# Fitting an antibody Fv to an RNA polymerase sigma factor

A helical surface that mixes hydrophobic side chains with arginines poses a chemical problem: a binder must cover nonpolar patches while accommodating the charges beside them. The target here, an RNA polymerase sigma factor from Pseudomonadota, presented such a site to an antibody Fv. All structures and outcomes below were computed rather than measured, and remain plausible but untested predictions.

Target sequence: MHQANASAPAEDPSELIARVCRRDLRAFECLYRDYHPRLTRFLTSMIRRPQLVEEVLNDTMLVVWNQPERYNGASKLSTWIFAIAYRKALMALQRQDDPVDDGRAESRASAEAGPEDELGQRQVRKILLKAIGELSPDHRTVVDLTYFHEIGYREIAEIMDCPVDTVKTRMFHARRHLRRRLAGGLADWL

Starting Fv: VH: EVQLVQSGAEVKKPGSSVKVSCKASGGAFILHRISWVRQAPGQGLEWMGAITIFSGITNYAQKFQGRVTITADESTSTAYMELSSLRSEDTAVYYCARQLVDGLDLDYWGQGTLVTVSS VL: NFMLTQPHSVSESPGKTVTISCTRSSGDNIDNFVQWYQQRPGSAPTTVIYEGDERPSGVPDRFSGSIDSSSNSASLTISGLKTEDEADYYCQSVGDSPFIMIFGGGTKLTVL

A model of the two together, with the target as the first chain:
């Protein structure tokens, strides 16, 4: 059914959220479908338990459905949705008695099976993802938003509710950690 | 032994497209971004865009948004830059250059590919 | 976004010292996210300074970089000038994200 699909996935985000304000369930289903994999990847960098990731994701999208008028257009829609997800993830982590800080973002299904050249490249990818997972939560969040979501410093500052200079400082320290880990663990590959 | 080897020079007509390849060897391709930088005759360096290999994320300079497409093939360790709707002012040397994902500089550059757009 | 402004050309005698400036026009203050490239005629650029003041392996210690927050500028200093230092020099920084690169207009260094 390519005809029905020809223009639907390219809908303008500002038009989709406006339709959600008018209670258009189909528009919300489009947003949910678009954001589910993106939010899953982001929330998995913060939350170890898959069930909790799904719970926070759905709570996030419930806010979008129930209160879409809170989006005022001053930032991108993605920035607003990711900010909701970030805050709900922090609240969910505070309720746990076993804080998640290792960032088991490596070893998702995506770390499996590449058409990559042999074991070498797959192994290098695992080491890179592990190094990212070793970062403190604040540094890991900045790295994840930057490298996996194409989000700039000002938007990250809005998502994490901190000054832009704080985002830059966190990125600087994260880059130093990654440099050390890559030099130590991957020296033969550099 | 790090090398970036680009495809050969091309002569193109206005309105056409060009696709330049950049084959990387030495080092782990997946640990890098590949940037494309052009230089018109007698002019300075102009960043066009880049691809981050491990995530597939692309970024483009505003000037080229909509005309440039950057892709990569991990299996061949090759990046590609395609520029469409060519004009005479697109005549330039096009460089690929790599950046370690934790670095801010372009540490190795290809030899450059001259693209001449003439009517 | 912002611009990086460099002098169009500079010249100095062998053995002397030259400083090439790179001034950020607007936005956040200049920081240690500045790189310097040397480009000889007919060749691709090569890094001589990264992260404000770091030298890659193989770059002589007569090349140095600095950041001056009060003038919102970075500087490349080359002491003990040699005729092989004659080249074009570009500064480069990042925009609102680490993935957007911005180059200065370039400076032609003549050693006479």
């Amino acid at each position: 059914m390519h005809q029905a699909n020809a223009s639907a996935p390219a809908e303008d985000p500002s038009e989709l959220i406006a339709r959600v304000c008018r209670r258009d369930l189909r528009a919300f289903e489009c947003l949910y479908r678009d954001y589910h994999p993106r939010l899953t990847r982001f929330l998995t960098s913060m939350i170890r338990r898959p069930q909790l990731v799904e719970e926070v994701l759905n709570d996030t999208m419930l806010v979008v459905w129930n209160q879409p008028e809170r989006y005022n257009g001053a930032s991108k829609l993605s920035t607003w949705i990711f900010a909701i997800a970030y805050r709900k993830a922090l609240m969910a982590l505070q309720r746990q008695d076993d804080p998640v800080d290792d960032g088991r973002a490596e070893s998702r299904a995506s770390a499996e099976a590449g058409p990559e050249d042999e074991l070498g490249q797959r192994q290098v990818r695992k080491i890179l993802l592990k190094a990212i997972g070793e970062l403190s939560p604040d540094h890991r969040t900045v790295v994840d938003l930057t490298y996996f979501h194409e989000i700039g410093y000002r938007e990250i500052a809005e998502i994490m509710d901190c000054p832009v200079d704080t985002v830059k400082t966190r990125m600087f320290h994260a880059r130093r950690h990654l440099r050390r880990r890559l030099a130590g663990g991957l020296a033969d590959w550099l | 032994e790090v090398q970036l080897v680009q495809s050969g020079a091309e002569v193109k007509k206005p309105g056409s497209s060009v696709k330049v390849s950049c084959k990387a060897s030495g080092g782990a391709f997946i640990l890098h971004r590949i940037s494309w930088v052009r230089q018109a005759p007698g002019q300075g360096l102009e960043w066009m865009g880049a691809i981050t290999i491990f995530s597939g994320i692309t970024n483009y300079a505003q000037k080229f948004q909509g005309r440039v497409t950057i892709t990569a093939d991990e299996s061949t360790s090759t990046a590609y830059m395609e520029l469409s709707s060519l004009r005479s002012e697109d005549t330039a040397v096009y460089y690929c250059a790599r950046q370690l994902v934790d670095g801010l500089d372009l540490d190795y550059w290809g030899q450059g590919t001259l693209v001449t757009v003439s009517s | 976004n912002f611009m990086l402004t460099q002098p169009h050309s500079v010249s100095e005698s062998p053995g002397k010292t030259v400083t090439i400036s790179c001034t950020r026009s607007s936005g956040d203050n200049i920081d240690n996210f500045v790189q310097w490239y040397q480009q000889r005629p007919g060749s691709a650029p090569t890094t001589v300074i990264y992260e404000g003041d770091e030298r890659p392996s193989g770059v002589p210690d007569r090349f140095s970089g600095s950041i001056d927050s009060s003038s919102n500028s970075a500087s490349l200093t080359i002491s003990g000038l040699k005729t092989e230092d004659e080249a074009d020099y570009y500064c480069q920084s990042v925009g609102d994200s680490p993935f957007i690169m911005i180059f200065g207009g370039g400076t032609k260094l003549t050693v006479l």

Binder residues carry H: (heavy chain) or L: (light chain), and target residues have no prefix. Numbering is sequential along each chain rather than by an antibody scheme. Each candidate was built on, and compared with, the template, meaning the best design so far.

## 1. H:D102F

In CDR-H3, H:D102 formed a salt bridge with R179 and backbone hydrogen bonds to R175 and R179. With phenylalanine there, the candidate ranked far better and became the template.

H:F102 packed against L128, I132, Y147, R175, L178 and L182, keeping the backbone bond to R175. Filling this largely hydrophobic pocket probably outweighed the lost charge pair.

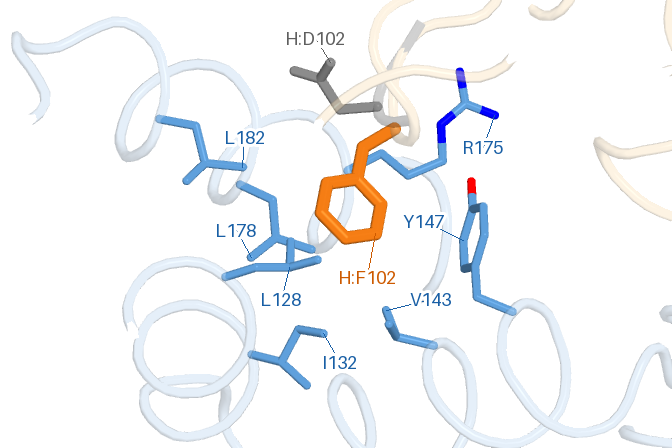
H:D102F near L128, I132, Y147, L178 and L182, with the old side chain gray, the new one orange and target residues blue. Each close-up shows one of several predicted models, with close polar atoms joined by dashes; the description keeps to bonds found in a majority of the models.

## 2. H:I30W

The CDR-H1 residue H:I30 rested against Q121, V124 and R125. Mutation to tryptophan was predicted to destabilize the complex and was dropped.

H:W30 retained only V124, while H:F102 lost its packing with I132 and R175. The indole may have been too bulky, disturbing the fit nearby.

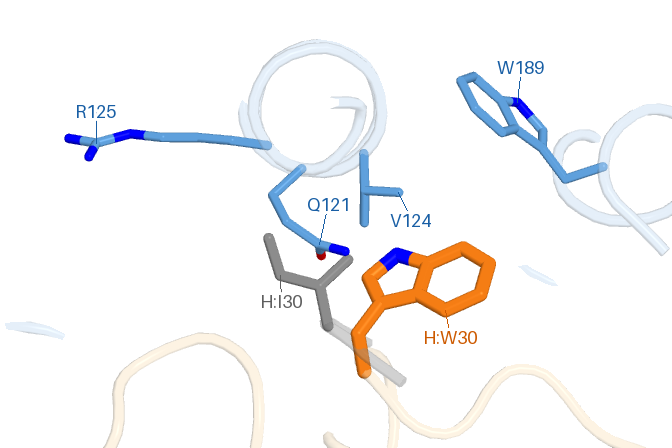
H:I30W beside Q121, V124, R125 and W189.

## 3. H:G103A

H:G103, in CDR-H3, only grazed R179. The alanine candidate ranked better and was carried forward.

H:A103 merely brushed R175 and R179. Elsewhere H:L31 gained W189, but H:V101 lost Y147 and H:F102 lost R175, so the contacts offered no clear explanation. Alanine may have restrained the loop.

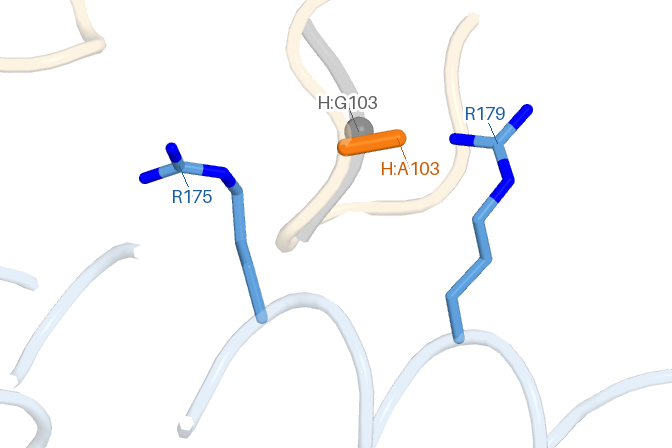
H:G103A beside R175 and R179.

## 4. L:Y50F + L:S97R

Framework residue L:Y50 lay against R179, and L:S97 in CDR-L3 scarcely reached G152. Mutating them to phenylalanine and arginine left predicted binding about the same, and the template stood.

L:F50 still met R179, while L:R97 packed against G152 and hydrogen-bonded to the E150 backbone. That bond may simply have replaced one with water.

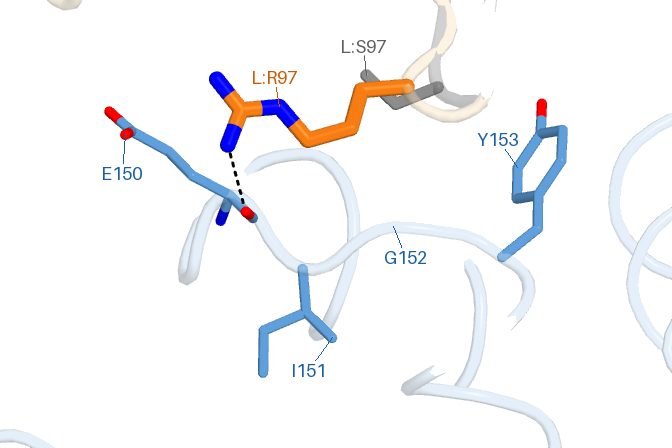
L:S97R beside E150, I151, G152 and Y153.

## 5. H:I57N + H:F102G

Asparagine replaced H:I57, which touched E150 from CDR-H2, and glycine replaced H:F102 in the hydrophobic pocket. The pair ranked worse, and neither was kept.

H:N57 hydrogen-bonded to E150 and the Y147 backbone, while H:G102 made only a backbone bond to Y147. Emptying the pocket was the likely cost, although the mutations were not tested separately.

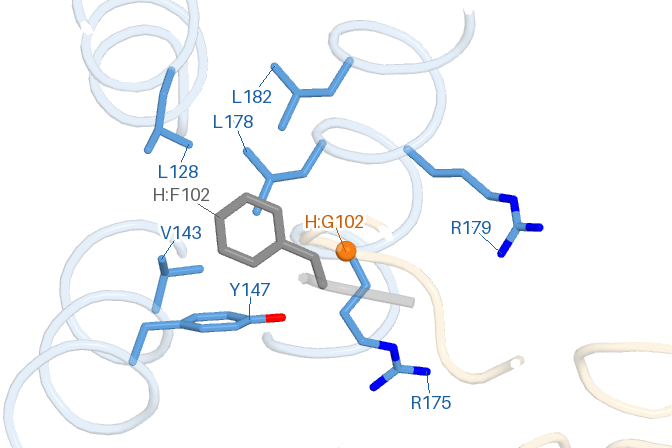
H:F102G among L128, Y147, R175, L178 and L182.

## 6. H:L100E

H:L100 in CDR-H3 leaned on R179 and L182. Glutamate was predicted to stabilize the complex, giving a new template.

H:E100 formed a salt bridge with R179 as H:D105 lost its own, and H:V101 and H:F102 regained Y147 and R175, respectively. The benefit could have come from the new charge pair or from better seating of the loop without leucine.

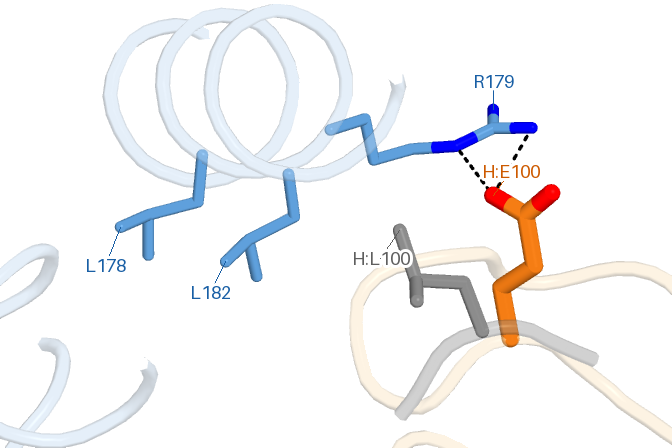
H:L100E beside L178, R179 and L182.

## 7. H:I30L

H:I30 now contacted V124 and R125. Its isomer leucine ranked about level, so isoleucine stayed.

H:L30 kept both contacts and added Q121. Taken with the tryptophan result, this suggested that moderate size mattered more than branching.

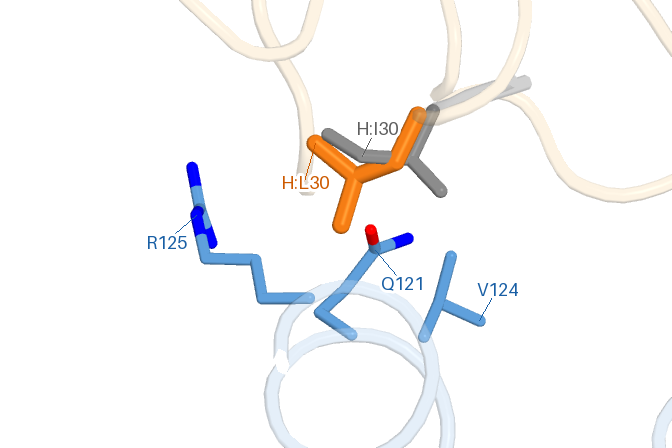
H:I30L beside Q121, V124 and R125.

## 8. L:D28K

In CDR-L1, L:D28 made a salt bridge with R154. Reversing its charge with lysine hardly altered predicted binding, and the template was retained.

L:K28 had no lasting target contact. The original bridge was perhaps worth little, and the flexible lysine could presumably turn toward solvent.

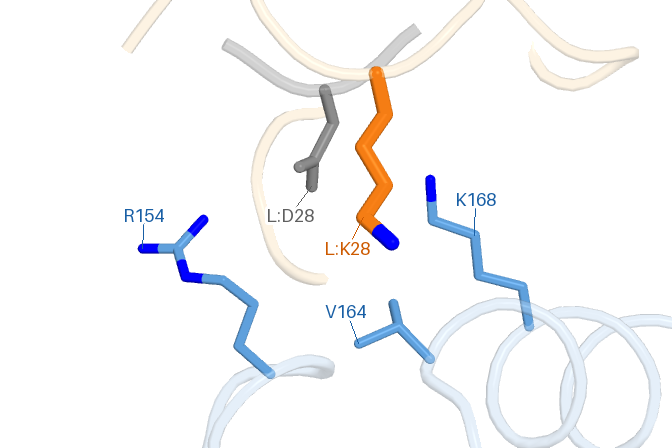
L:D28K near R154, V164 and K168.

## 9. H:L104A

H:L104 in CDR-H3 packed against R175. Trimming it to alanine made no appreciable difference to the ranking and was not adopted.

H:A104 made no steady contact, and the H:E100–R179 and L:E51–R175 salt bridges disappeared. A new backbone hydrogen bond from H:A103 to R175 and packing of H:F54 against Y147 may have compensated.

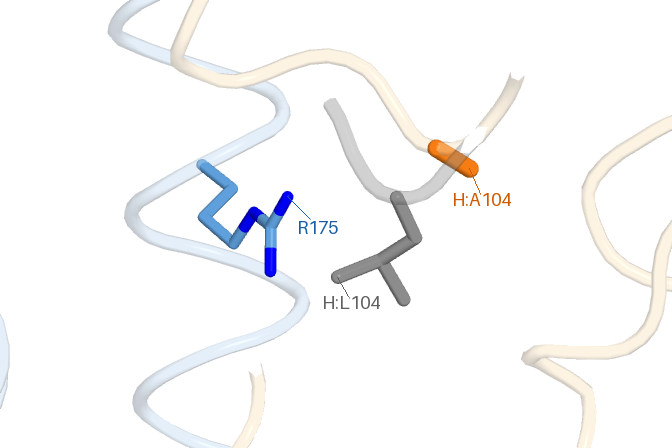
H:L104A beside R175.

## 10. H:E100G + L:F99L

H:E100 paired with R179, while L:F99 in CDR-L3 covered T146 and Y147. With glycine and leucine in their places, predicted binding was stronger, and this candidate became the template.

H:G100 had no persistent contact, and L:L99 kept both partners. W189 gained packing from H:A28 and H:L31, plus a backbone hydrogen bond with H:A28. Smaller side chains may have let the Fv settle differently, but neither mutation could be credited alone. The glutamate's salt bridge was evidently dispensable.

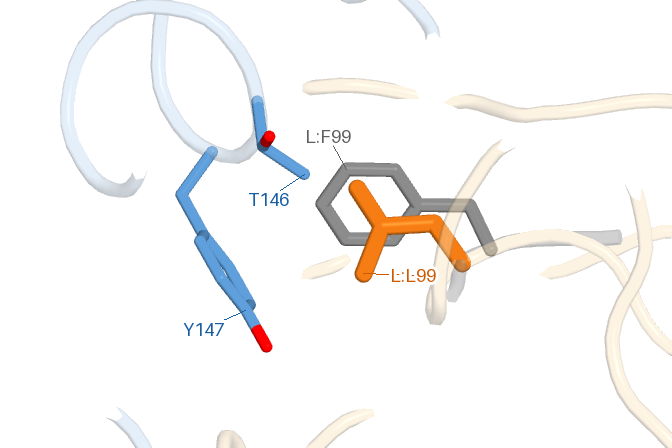
L:F99L beside T146 and Y147.

## 11. L:F33E

The ring of L:F33 in CDR-L1 met F172. A glutamate candidate ranked much the same, leaving the template unchanged.

L:E33 instead packed against Y153 and hydrogen-bonded to it, apparently trading one modest interaction for another.

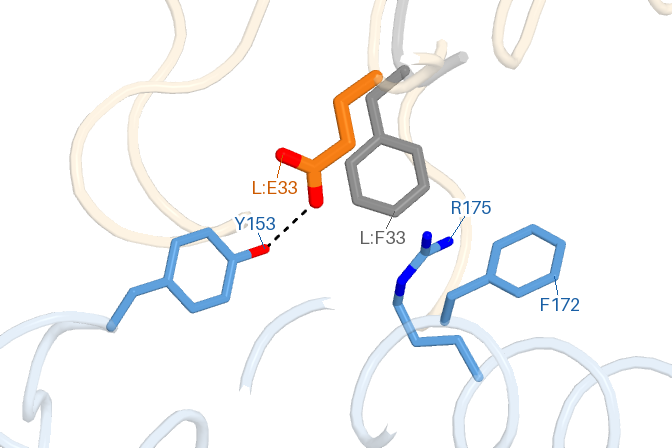
L:F33E near Y153, F172 and R175.

## 12. H:S55T

H:S55 in CDR-H2 touched F148 and hydrogen-bonded to the Y147 backbone. Threonine was predicted to leave stability essentially unchanged, so serine remained.

H:T55 kept F148 but lost the hydrogen bond, suggesting that this bond contributed little.

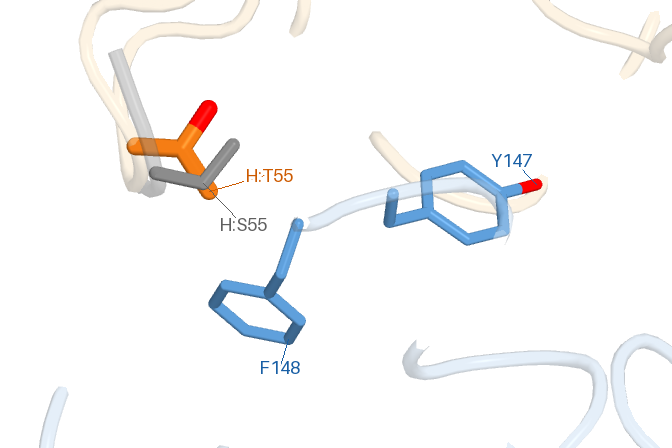
H:S55T beside Y147 and F148.

## 13. H:L104R

H:L104, still resting on R175, was next mutated to arginine. Predicted binding was weaker, and leucine was kept.

H:R104 placed a positive charge near R175, and CDR-H1 lost contacts with W189 and L190. Because alanine had been tolerated, repulsion or added bulk was a likelier cause than the missing leucine.

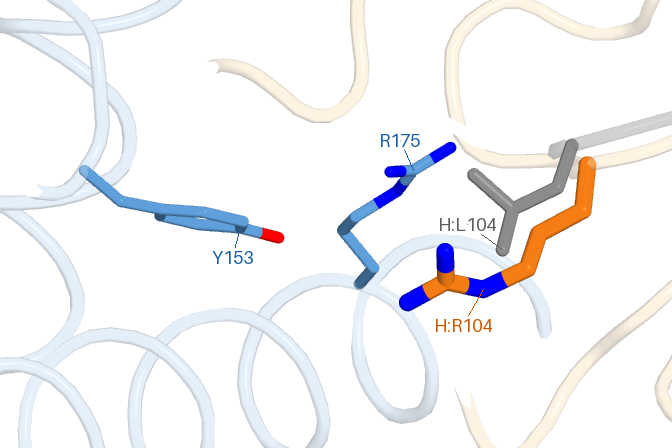
H:L104R near Y153 and R175.

## 14. L:D96L

L:D96 in CDR-L3 lay along G152, Y153 and R154, hydrogen-bonding to the target backbone and forming a salt bridge with R154. Leucine ranked worse and was discarded.

L:L96 preserved only the backbone bond with Y153, and CDR-H1 again lost contacts with W189 and L190. A nonpolar side chain probably could not replace the carboxylate's hold on R154.

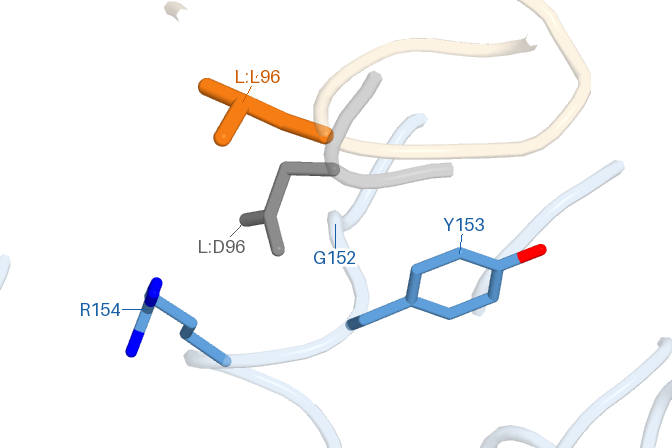
L:D96L beside G152, Y153 and R154.

## 15. H:F54Y

H:F54 in CDR-H2 nestled among R125, L128, L129 and F148, its backbone bonded to R125. Tyrosine was predicted to destabilize the complex, so the template stood.

H:Y54 kept L128 and F148 but exchanged R125 and L129 for V124 and a backbone bond to Q121. The hydroxyl was probably hard to bury, displacing the ring.

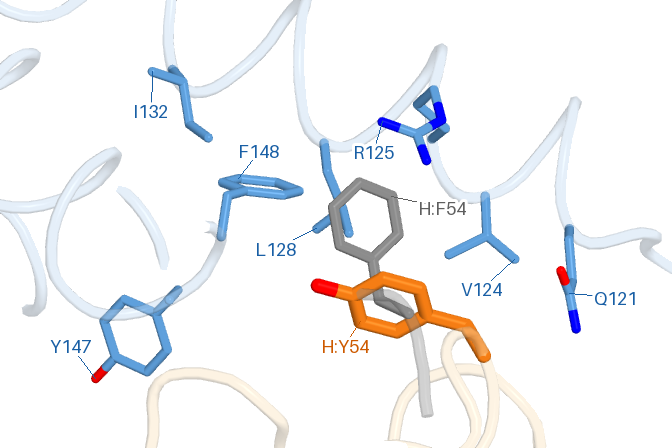
H:F54Y among Q121, V124, R125, L128 and F148.

## The resulting design and what the site favored

Candidate 10 was the best overall and ranked far better than the start, from which it differed by H:L100G + H:D102F + H:G103A + L:F99L.

Final Fv: VH: EVQLVQSGAEVKKPGSSVKVSCKASGGAFILHRISWVRQAPGQGLEWMGAITIFSGITNYAQKFQGRVTITADESTSTAYMELSSLRSEDTAVYYCARQGVFALDLDYWGQGTLVTVSS VL: NFMLTQPHSVSESPGKTVTISCTRSSGDNIDNFVQWYQQRPGSAPTTVIYEGDERPSGVPDRFSGSIDSSSNSASLTISGLKTEDEADYYCQSVGDSPLIMIFGGGTKLTVL

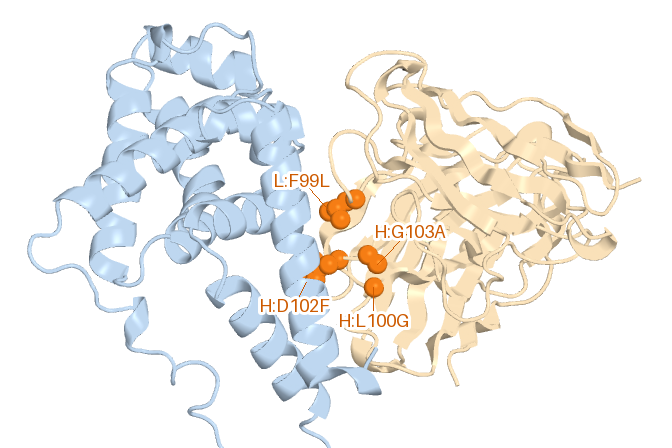
The final complex, with the target pale blue, the binder pale orange and side chains that differ from the start as orange spheres.

Above all, the predictions favored phenylalanine at H:102, in the pocket lined by L128, I132, Y147, L178 and L182. They also favored a nonpolar ring at H:54, a medium aliphatic residue at H:30 and a carboxylate at L:96 facing R154. Around these anchors, alanine was preferred to glycine at H:103, and glycine at H:100 did well together with leucine at L:99. Positions L:28, L:33 and H:55 tolerated the mutations tried.

The changes to avoid, by these predictions, were emptying the pocket, crowding H:30, adding a hydroxyl at H:54, making L:96 nonpolar and placing a positive charge at H:104 beside R175.